Editing a nanobody against a DUF6985 protein

The target was a DUF6985 domain-containing protein from Eubacteriales, and the binder was a nanobody (VHH) of 112 residues.

Target sequence: MEKKCQDAVFGTMTYKHGWRKKETLTLFEKEWPVTISAAAYREEPITQEEKSSYQNFVEHTTKLMKIAEQQLKEYVCENLVELKEYDPNIDAESLENYVTPKTLLFQQDGTTLLLLECTWDDENGIAVKLLPEIAIGAQDLFL

Starting design: EVQLVESGGGLVQAGGSLRLSCVASGITFDLDVMAWYRQPPGNERDWVATIFGDDTYYADSVKGRFTVSRDNAKNTLYLQMNSLEPEDTATYYCWDQLDRIWGQGTLVTVSS

This is the structural model for those sequences.
């Protein structure tokens, strides 16, 4: 049975381990299918903090994605020697070949995370925190 | 070359107020994604506040006391600091996230 809600800010959402919908995201001049997820326990309503951070994200998507690109490039450059042990071909100037955005996660406190798979860490992937401040690291550091 | 220049720092007594400015020079900026950081003496640089478009975000330690704002006509980012405490003593830096540029910093000293 599929649970749905109509949220004034997010629109139609389906519950599956949080409220979810599908969207397209541009990163590194490439379009990606991603999941928009608003965190919720036991089908609780989407919080005002989640709504506010989603509105800010939608209003500033291009700038936020440019920031995410810069964070990913800097991360790879700073760790290049280590990362090449897992993927010898990694290249900071063509990161669209090494990362795959999967989820934009809006947490109940208004934190916004971009969750990505990456070629150098199949288990943990990588995440870019976009709100309230910019940070980058393995996904489990933020979840 | 593009530069960010902070000003307005100085010595102030606890409970006082200061207003910091960060002026972009050389070229007109879009100040939509800017931040303030501070570095207390002998410590790491800490995030203070972020401005994204019309939205502002604050570290818990300054929430309710500090206000970030901008005047795009003057290419200036502001940090209004009220109810200052000795723990606010630091060099304050503005940060342009998109261009990845730091200012030179302005020292704020809060005395007891």
């Amino acid at each position: 049975m599929e649970k749905k809600c109509q949220d004034a800010v997010f629109g139609t959402m389906t519950y599956k381990h949080g409220w979810r919908k599908k969207e397209t995201l541009t990163l590194f001049e490439k379009e990606w299918p991603v999941t928009i997820s608003a965190a919720a326990y036991r089908e609780e309503p989407i919080t005002q903090e989640e709504k506010s951070s989603y509105q800010n994200f939608v209003e500033h998507t291009t700038k936020l994605m440019k920031i995410a690109e810069q964070q990913l490039k800097e991360y790879v450059c700073e760790n290049l020697v280590e990362l090449k042990e897992y993927d010898p071909n990694i290249d900071a100037e063509s990161l669209e070949n090494y990362v795959t955005p999967k989820t934009l996660l809006f947490q109940q406190d208004g934190t916004t995370l971009l969750l990505l798979e990456c070629t150098w860490d199949d288990e943990n992937g990588i995440a870019v925190k976009l709100l309230p401040e910019i940070a980058i690291g393995a996904q489990d550091l933020f979840l | 070359e593009v530069q960010l220049v902070e000003s307005g720092g100085g010595l102030v007594q606890a409970g006082g107020s200061l207003r910091l400015s960060c002026v972009a020079s050389g070229i007109t900026f879009d100040l939509d994604v800017m931040a303030w950081y501070r570095q207390p003496p002998g410590n790491e640089r800490d995030w203070v506040a972020t401005i994204f478009g019309d939205d502002t975000y604050y570290a818990d330690s300054v929430k309710g006391r500090f206000t970030v704002s901008r005047d795009n006509a003057k290419n200036t980012l502001y940090l209004q600091m009220n109810s200052l405490e000795p723990e606010d003593t630091a060099t304050y830096y503005c940060w342009d996230q998109l261009d990845r540029i730091w200012g030179q910093g302005t020292l704020v000293t809060v005395s007891s």

The starting design could not be placed reliably on the target, so it offered no trustworthy contacts. All structures and binding outcomes here were computed from models of the complex, not measured. Each round edited the best design so far, called the reference. Numbering runs sequentially along each chain and follows no antibody scheme; CDR1, CDR2 and CDR3 are the binder's variable loops.

1. T50F/F52S scored below the starting design. The pair added an aromatic ring at one CDR2 position and replaced another ring with a small polar side chain. Neither design had a dependable placement, so contacts could not explain the decline.

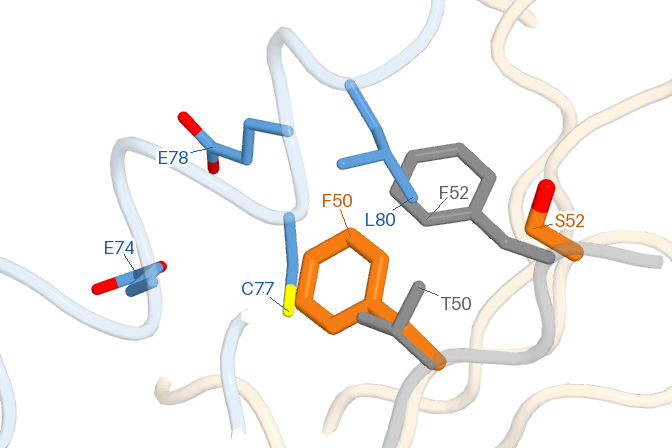
T50F/F52S near target E74, C77, E78 and L80, with the old binder laid onto the new pose, old side chains gray, new ones orange and target residues blue. Only one of the repeated predictions is pictured each time, with dashes for its possible hydrogen bonds; the text counts only contacts that most of the models share.

2. T50I/L98F was predicted to be harmful. Isoleucine kept threonine's branched shape in CDR2 but lacked its hydroxyl, while phenylalanine put a ring into CDR3. The binder's position remained uncertain, and the two effects could not be separated.

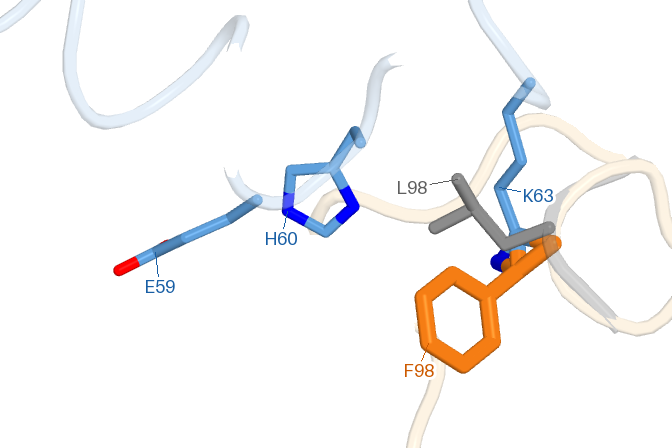
L98F near target E59, H60 and K63, with the old binder laid onto the new pose.

3. With T50L/R100K, computed binding went down. CDR2 position 50 became hydrophobic, and CDR3 position 100 kept its positive charge on a group with fewer hydrogen-bond donors. No credible interface emerged to show which mattered.

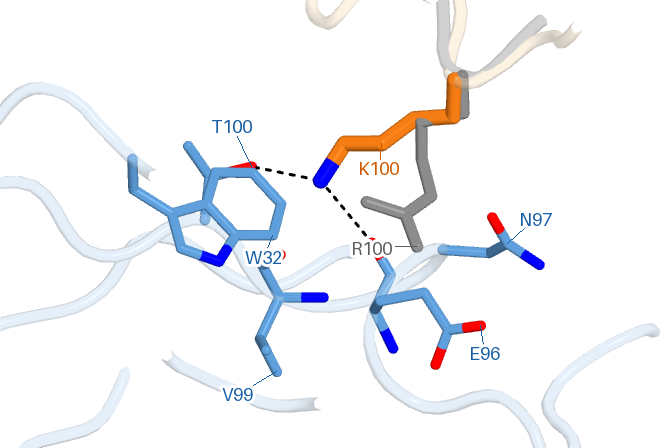
R100K near target W32, E96 and N97, with the old binder laid onto the new pose.

4. F52E/R100Q was expected to hurt. Replacing a CDR2 ring with an acid and a CDR3 arginine with a neutral amide made the binder more negative. Its placement was again too doubtful to supply a reason.

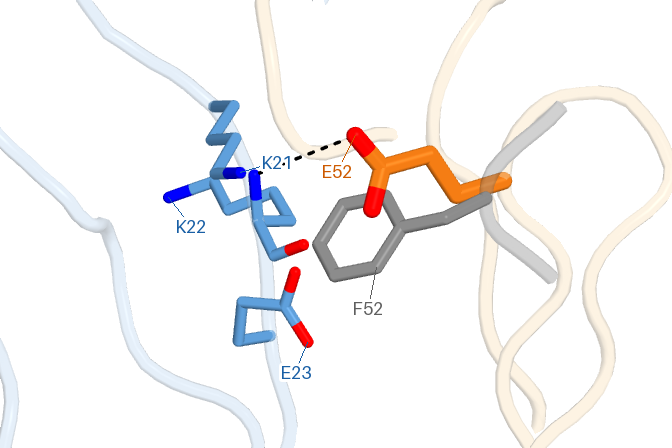
F52E near target K21, K22 and E23, with the old binder laid onto the new pose.

5. T50F/R100L scored below the reference. Both edits exchanged polar side chains for hydrophobic ones, yet the extra nonpolar surface did not settle the binder on any site. The starting design remained the reference.

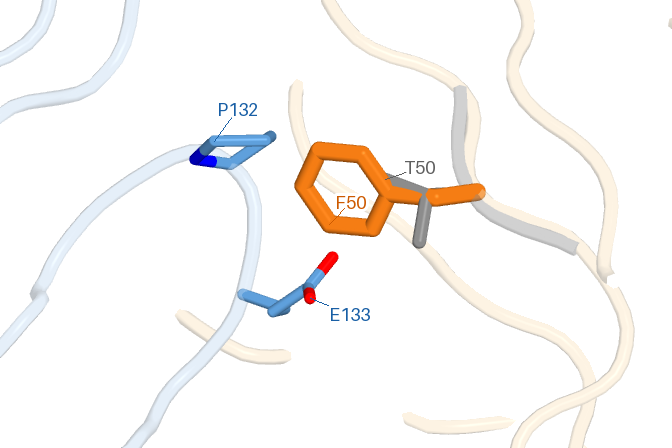
T50F near target P132 and E133, with the old binder laid onto the new pose.

6. With G53N/L98F, computed binding went up sharply, and the binder took a well-defined position against a helical stretch of the target. In CDR2, N53 hydrogen-bonded to target N56 and E59. In CDR3, F98 lay against target H60, K63, L64 and I67, whose ring and hydrocarbon surfaces suit a broad nonpolar side chain. Neither edit could take sole credit, and L98F had brought no gain when paired with T50I. Both were carried forward.

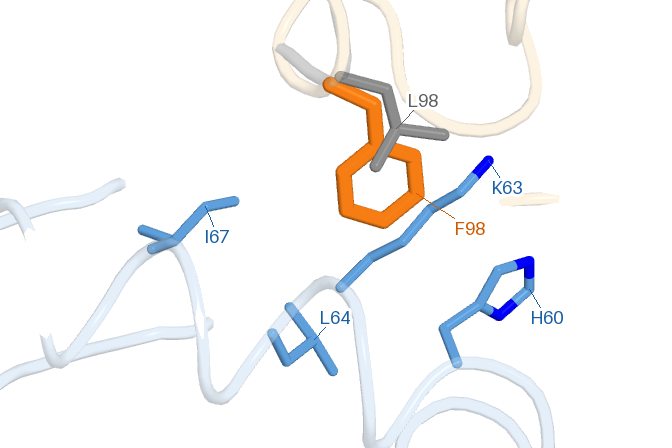
L98F near target H60, K63, L64 and I67, with the old binder laid onto the new pose.

7. D55Q was predicted to be helpful. In CDR2, D55 had hydrogen-bonded to target N56. Glutamine kept that bond, rested against target S52, and added hydrogen bonds to S53 and the backbone of E49 and S53. Its longer reach probably helped, as did an amide that can donate hydrogen bonds where aspartate only accepts them. Nearby, binder F52 reached target L64 and binder Y57 bonded to target S53 and G110, although binder N53 lost its bond to target E59. Q55 joined the reference.

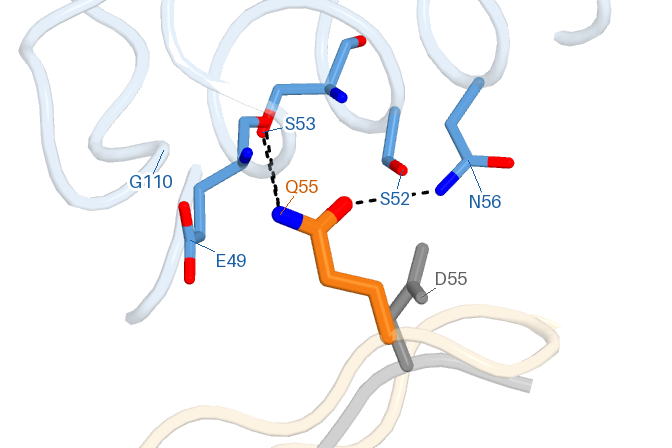
D55Q with target E49, S52, S53, N56 and G110.

8. D32E/F98E scored far below the reference. Binder D32, in CDR1, had hydrogen-bonded to and leaned on target H60, while F98 had covered the helical patch from H60 to I67. The variant could no longer be placed reliably. Putting a charge on that largely nonpolar patch was a plausible cause, but lengthening the acid at position 32 may have contributed.

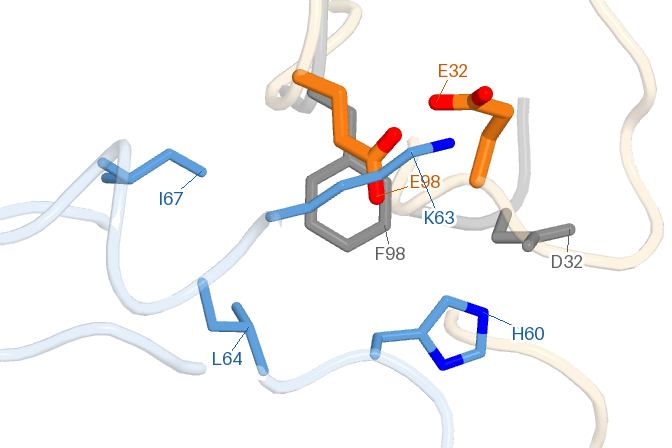
D32E/F98E laid onto the earlier pose, with target H60, K63, L64 and I67.

9. D30Y/R100Q was expected to hurt badly. In CDR1, D30 had formed a salt bridge with target K63, whereas tyrosine found no lasting partner. In CDR3, R100 had touched target Q70 and paired with E74; glutamine instead hydrogen-bonded to Q70 and touched I67. The lost charge pairing probably outweighed these neutral contacts, though this round could not divide the blame.

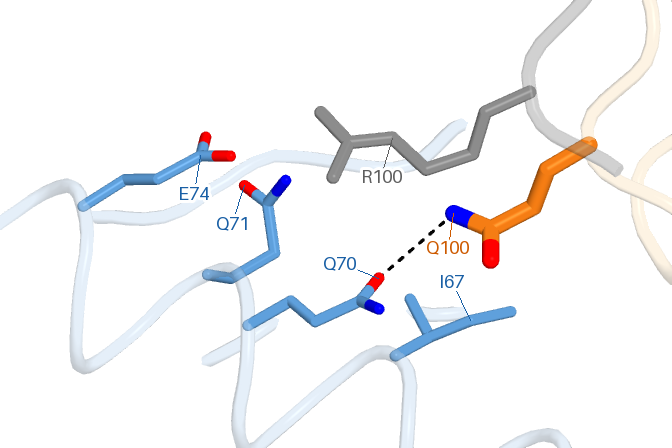
R100Q with target I67, Q70, Q71 and E74.

10. V33L/R100Q scored far above the reference and replaced it. In CDR1, V33 had only grazed target L131, and the larger leucine lightly brushed both L64 and L131. Binder Q100 again hydrogen-bonded to target Q70 without the E74 salt bridge, while binder Q97 gave up a bond to the backbone of target L130 and settled against I67. Leucine may have filled a nonpolar gap, but such modest changes did not fully explain so large a gain. Since R100Q appeared here too, D30Y became the likelier culprit in round 9.

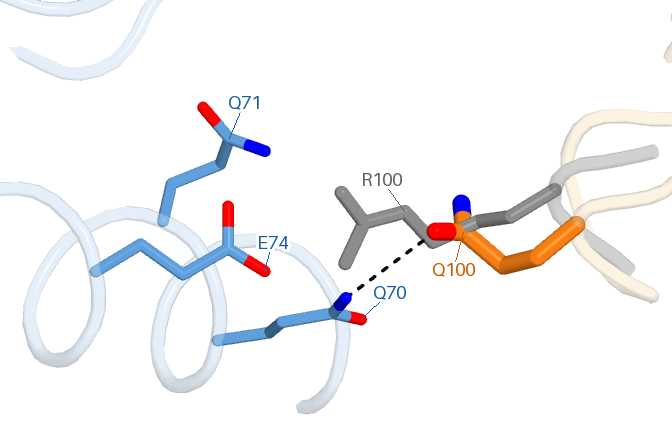
R100Q with target Q70, Q71 and E74.

11. T50I/Y57W was predicted to be very harmful, and the binder's placement became uncertain. In CDR2, T50 had hydrogen-bonded to the backbone of target P132. Binder Y57 had bonded to target S53 and the G110 backbone while lying against G110, L131 and P132. Both edits removed a hydroxyl and added bulk, so lost bonds or crowding at either position could have been responsible.

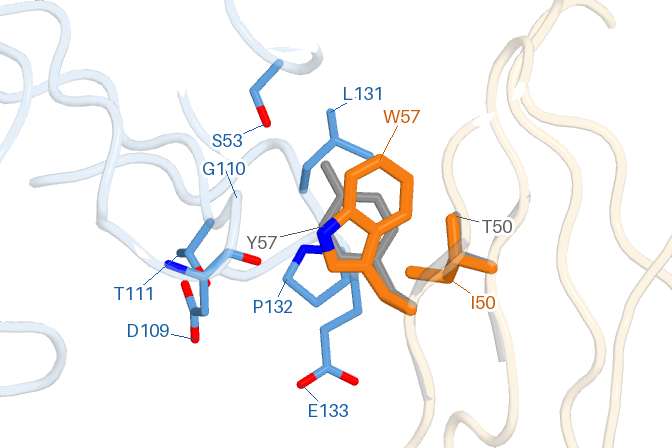
T50I/Y57W laid onto the earlier pose, with target S53, G110, L131 and P132.

12. With Q55I/Y57F, computed binding went down. Binder I55 touched target E49 and S52, and F57 kept the ring contacts with target G110, L131 and P132, but the hydrogen bonds from both positions disappeared. A new bond from binder D54 to target S52 apparently did not compensate. This part of the site seemed to reward polar partners as well as fit.

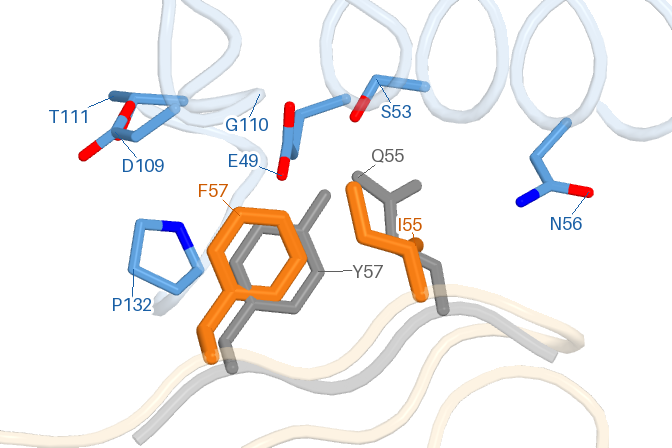
Q55I/Y57F with target E49, S53, N56, G110 and P132.

13. F98H scored far below the reference. Phenylalanine's contacts with target H60, K63, L64 and I67 gave way to a backbone hydrogen bond with Q70. The binder shifted, and its D32 lost hold of target H60. As a single edit, this suggested that a ring alone was insufficient at position 98, histidine probably being too small and polar for the patch.

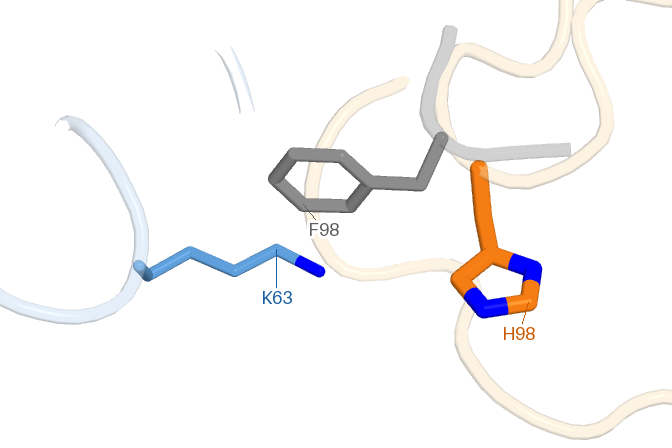
F98H near target K63, with the old binder laid onto the new pose.

14. F52T was expected to hurt greatly. Binder F52 had spanned target N56, H60, L64 and L131 and made a backbone hydrogen bond to N56. Threonine only skimmed N56 and L131. Binder D30 also lost its salt bridge to target K63, and binder N53 its bond to target N56. The large ring therefore appeared to bridge the target's helix and strand while holding other binder residues in place.

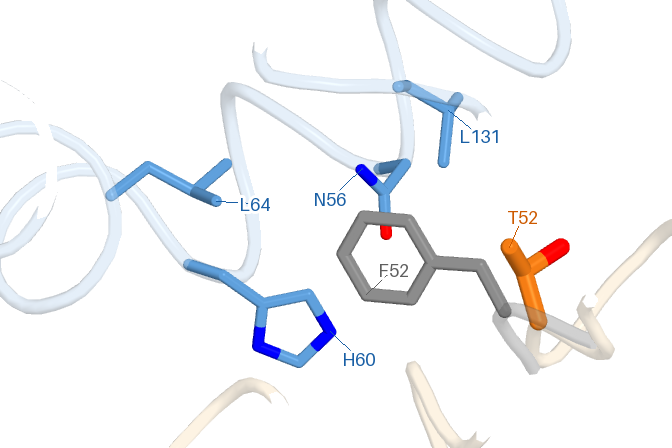
F52T with target N56, H60, L64 and L131.

15. T28G/D32Y was predicted to be harmless, scoring about level with the reference, which was retained. CDR1 position 28 had no consistent target contact before or after. Binder Y32 still leaned on target H60 but lacked aspartate's hydrogen bond. That bond seemed dispensable, although the added ring or the glycine could have masked its loss.

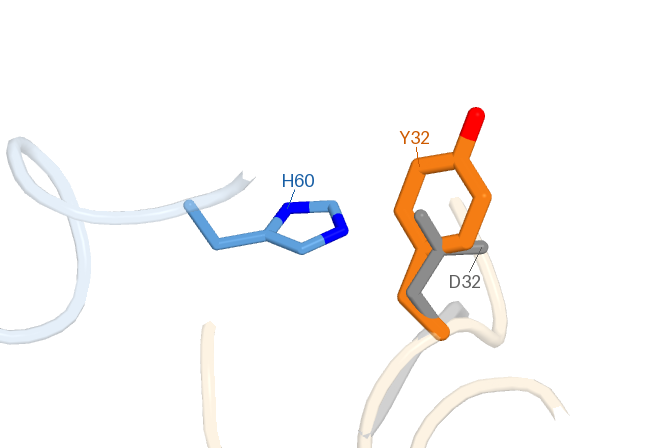
D32Y with target H60.

16. With F98R, computed binding went down steeply. Like histidine, arginine left the patch that phenylalanine had covered and made only a backbone hydrogen bond to target Q70. The binder moved, breaking the links from its D30 and D32 to target K63 and H60. Arginine has ample length, so the missing property was probably a flat, uncharged, nonpolar face.

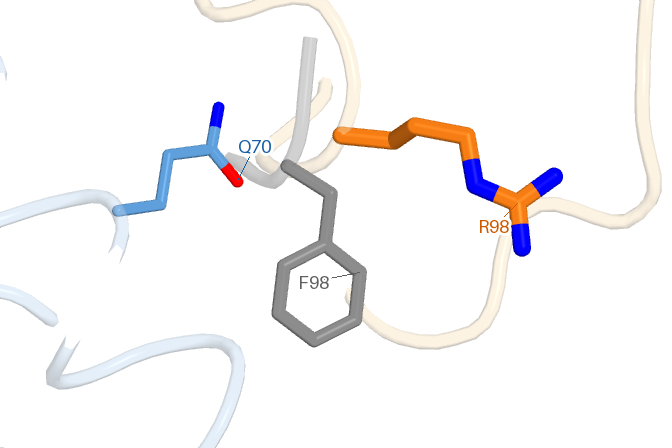
F98R near target Q70, with the old binder laid onto the new pose.

The best design was the reference from round 10, carrying V33L/G53N/D55Q/L98F/R100Q. It scored far above the start, and its interface was predicted with confidence.

Final design: EVQLVESGGGLVQAGGSLRLSCVASGITFDLDLMAWYRQPPGNERDWVATIFNDQTYYADSVKGRFTVSRDNAKNTLYLQMNSLEPEDTATYYCWDQFDQIWGQGTLVTVSS

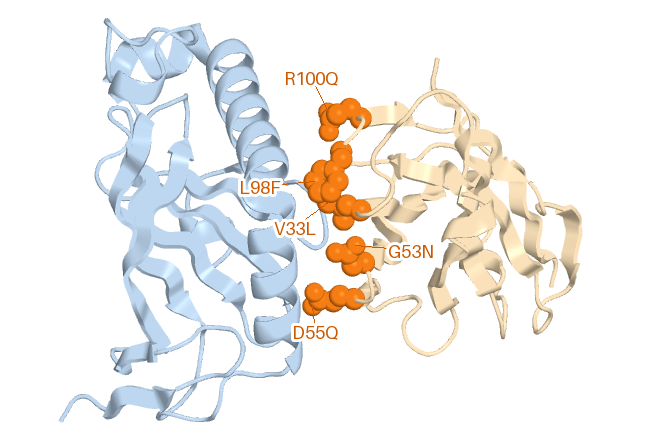
The final complex, with the target pale blue, the binder pale orange and the side chains changed by V33L/G53N/D55Q/L98F/R100Q as orange spheres.

For this target, the predictions favored two large nonpolar anchors on the binder: F98 against target H60, K63, L64 and I67, and F52 between that helix and target L131. Single edits supported both. Binder L33 sat lightly beside target L64 and L131, binder Q97 covered target I67 and I134, and framework W47 rested on target P132 and E133, though the last two binder positions were never varied.

Around the anchors, the models favored well-placed polar groups. The clearest case was the amide of binder Q55 facing target E49, S53 and N56. Paired edits gave less direct support for amides at binder positions 53 and 100, hydroxyls at 50 and 57, and an acid at 30 facing target K63. Binder positions 28 and 32 looked more tolerant. The predictions argued against polar or charged replacements for either anchor, and against hydrophobic swaps at binder positions 50, 55 and 57 that sacrificed hydrogen bonds.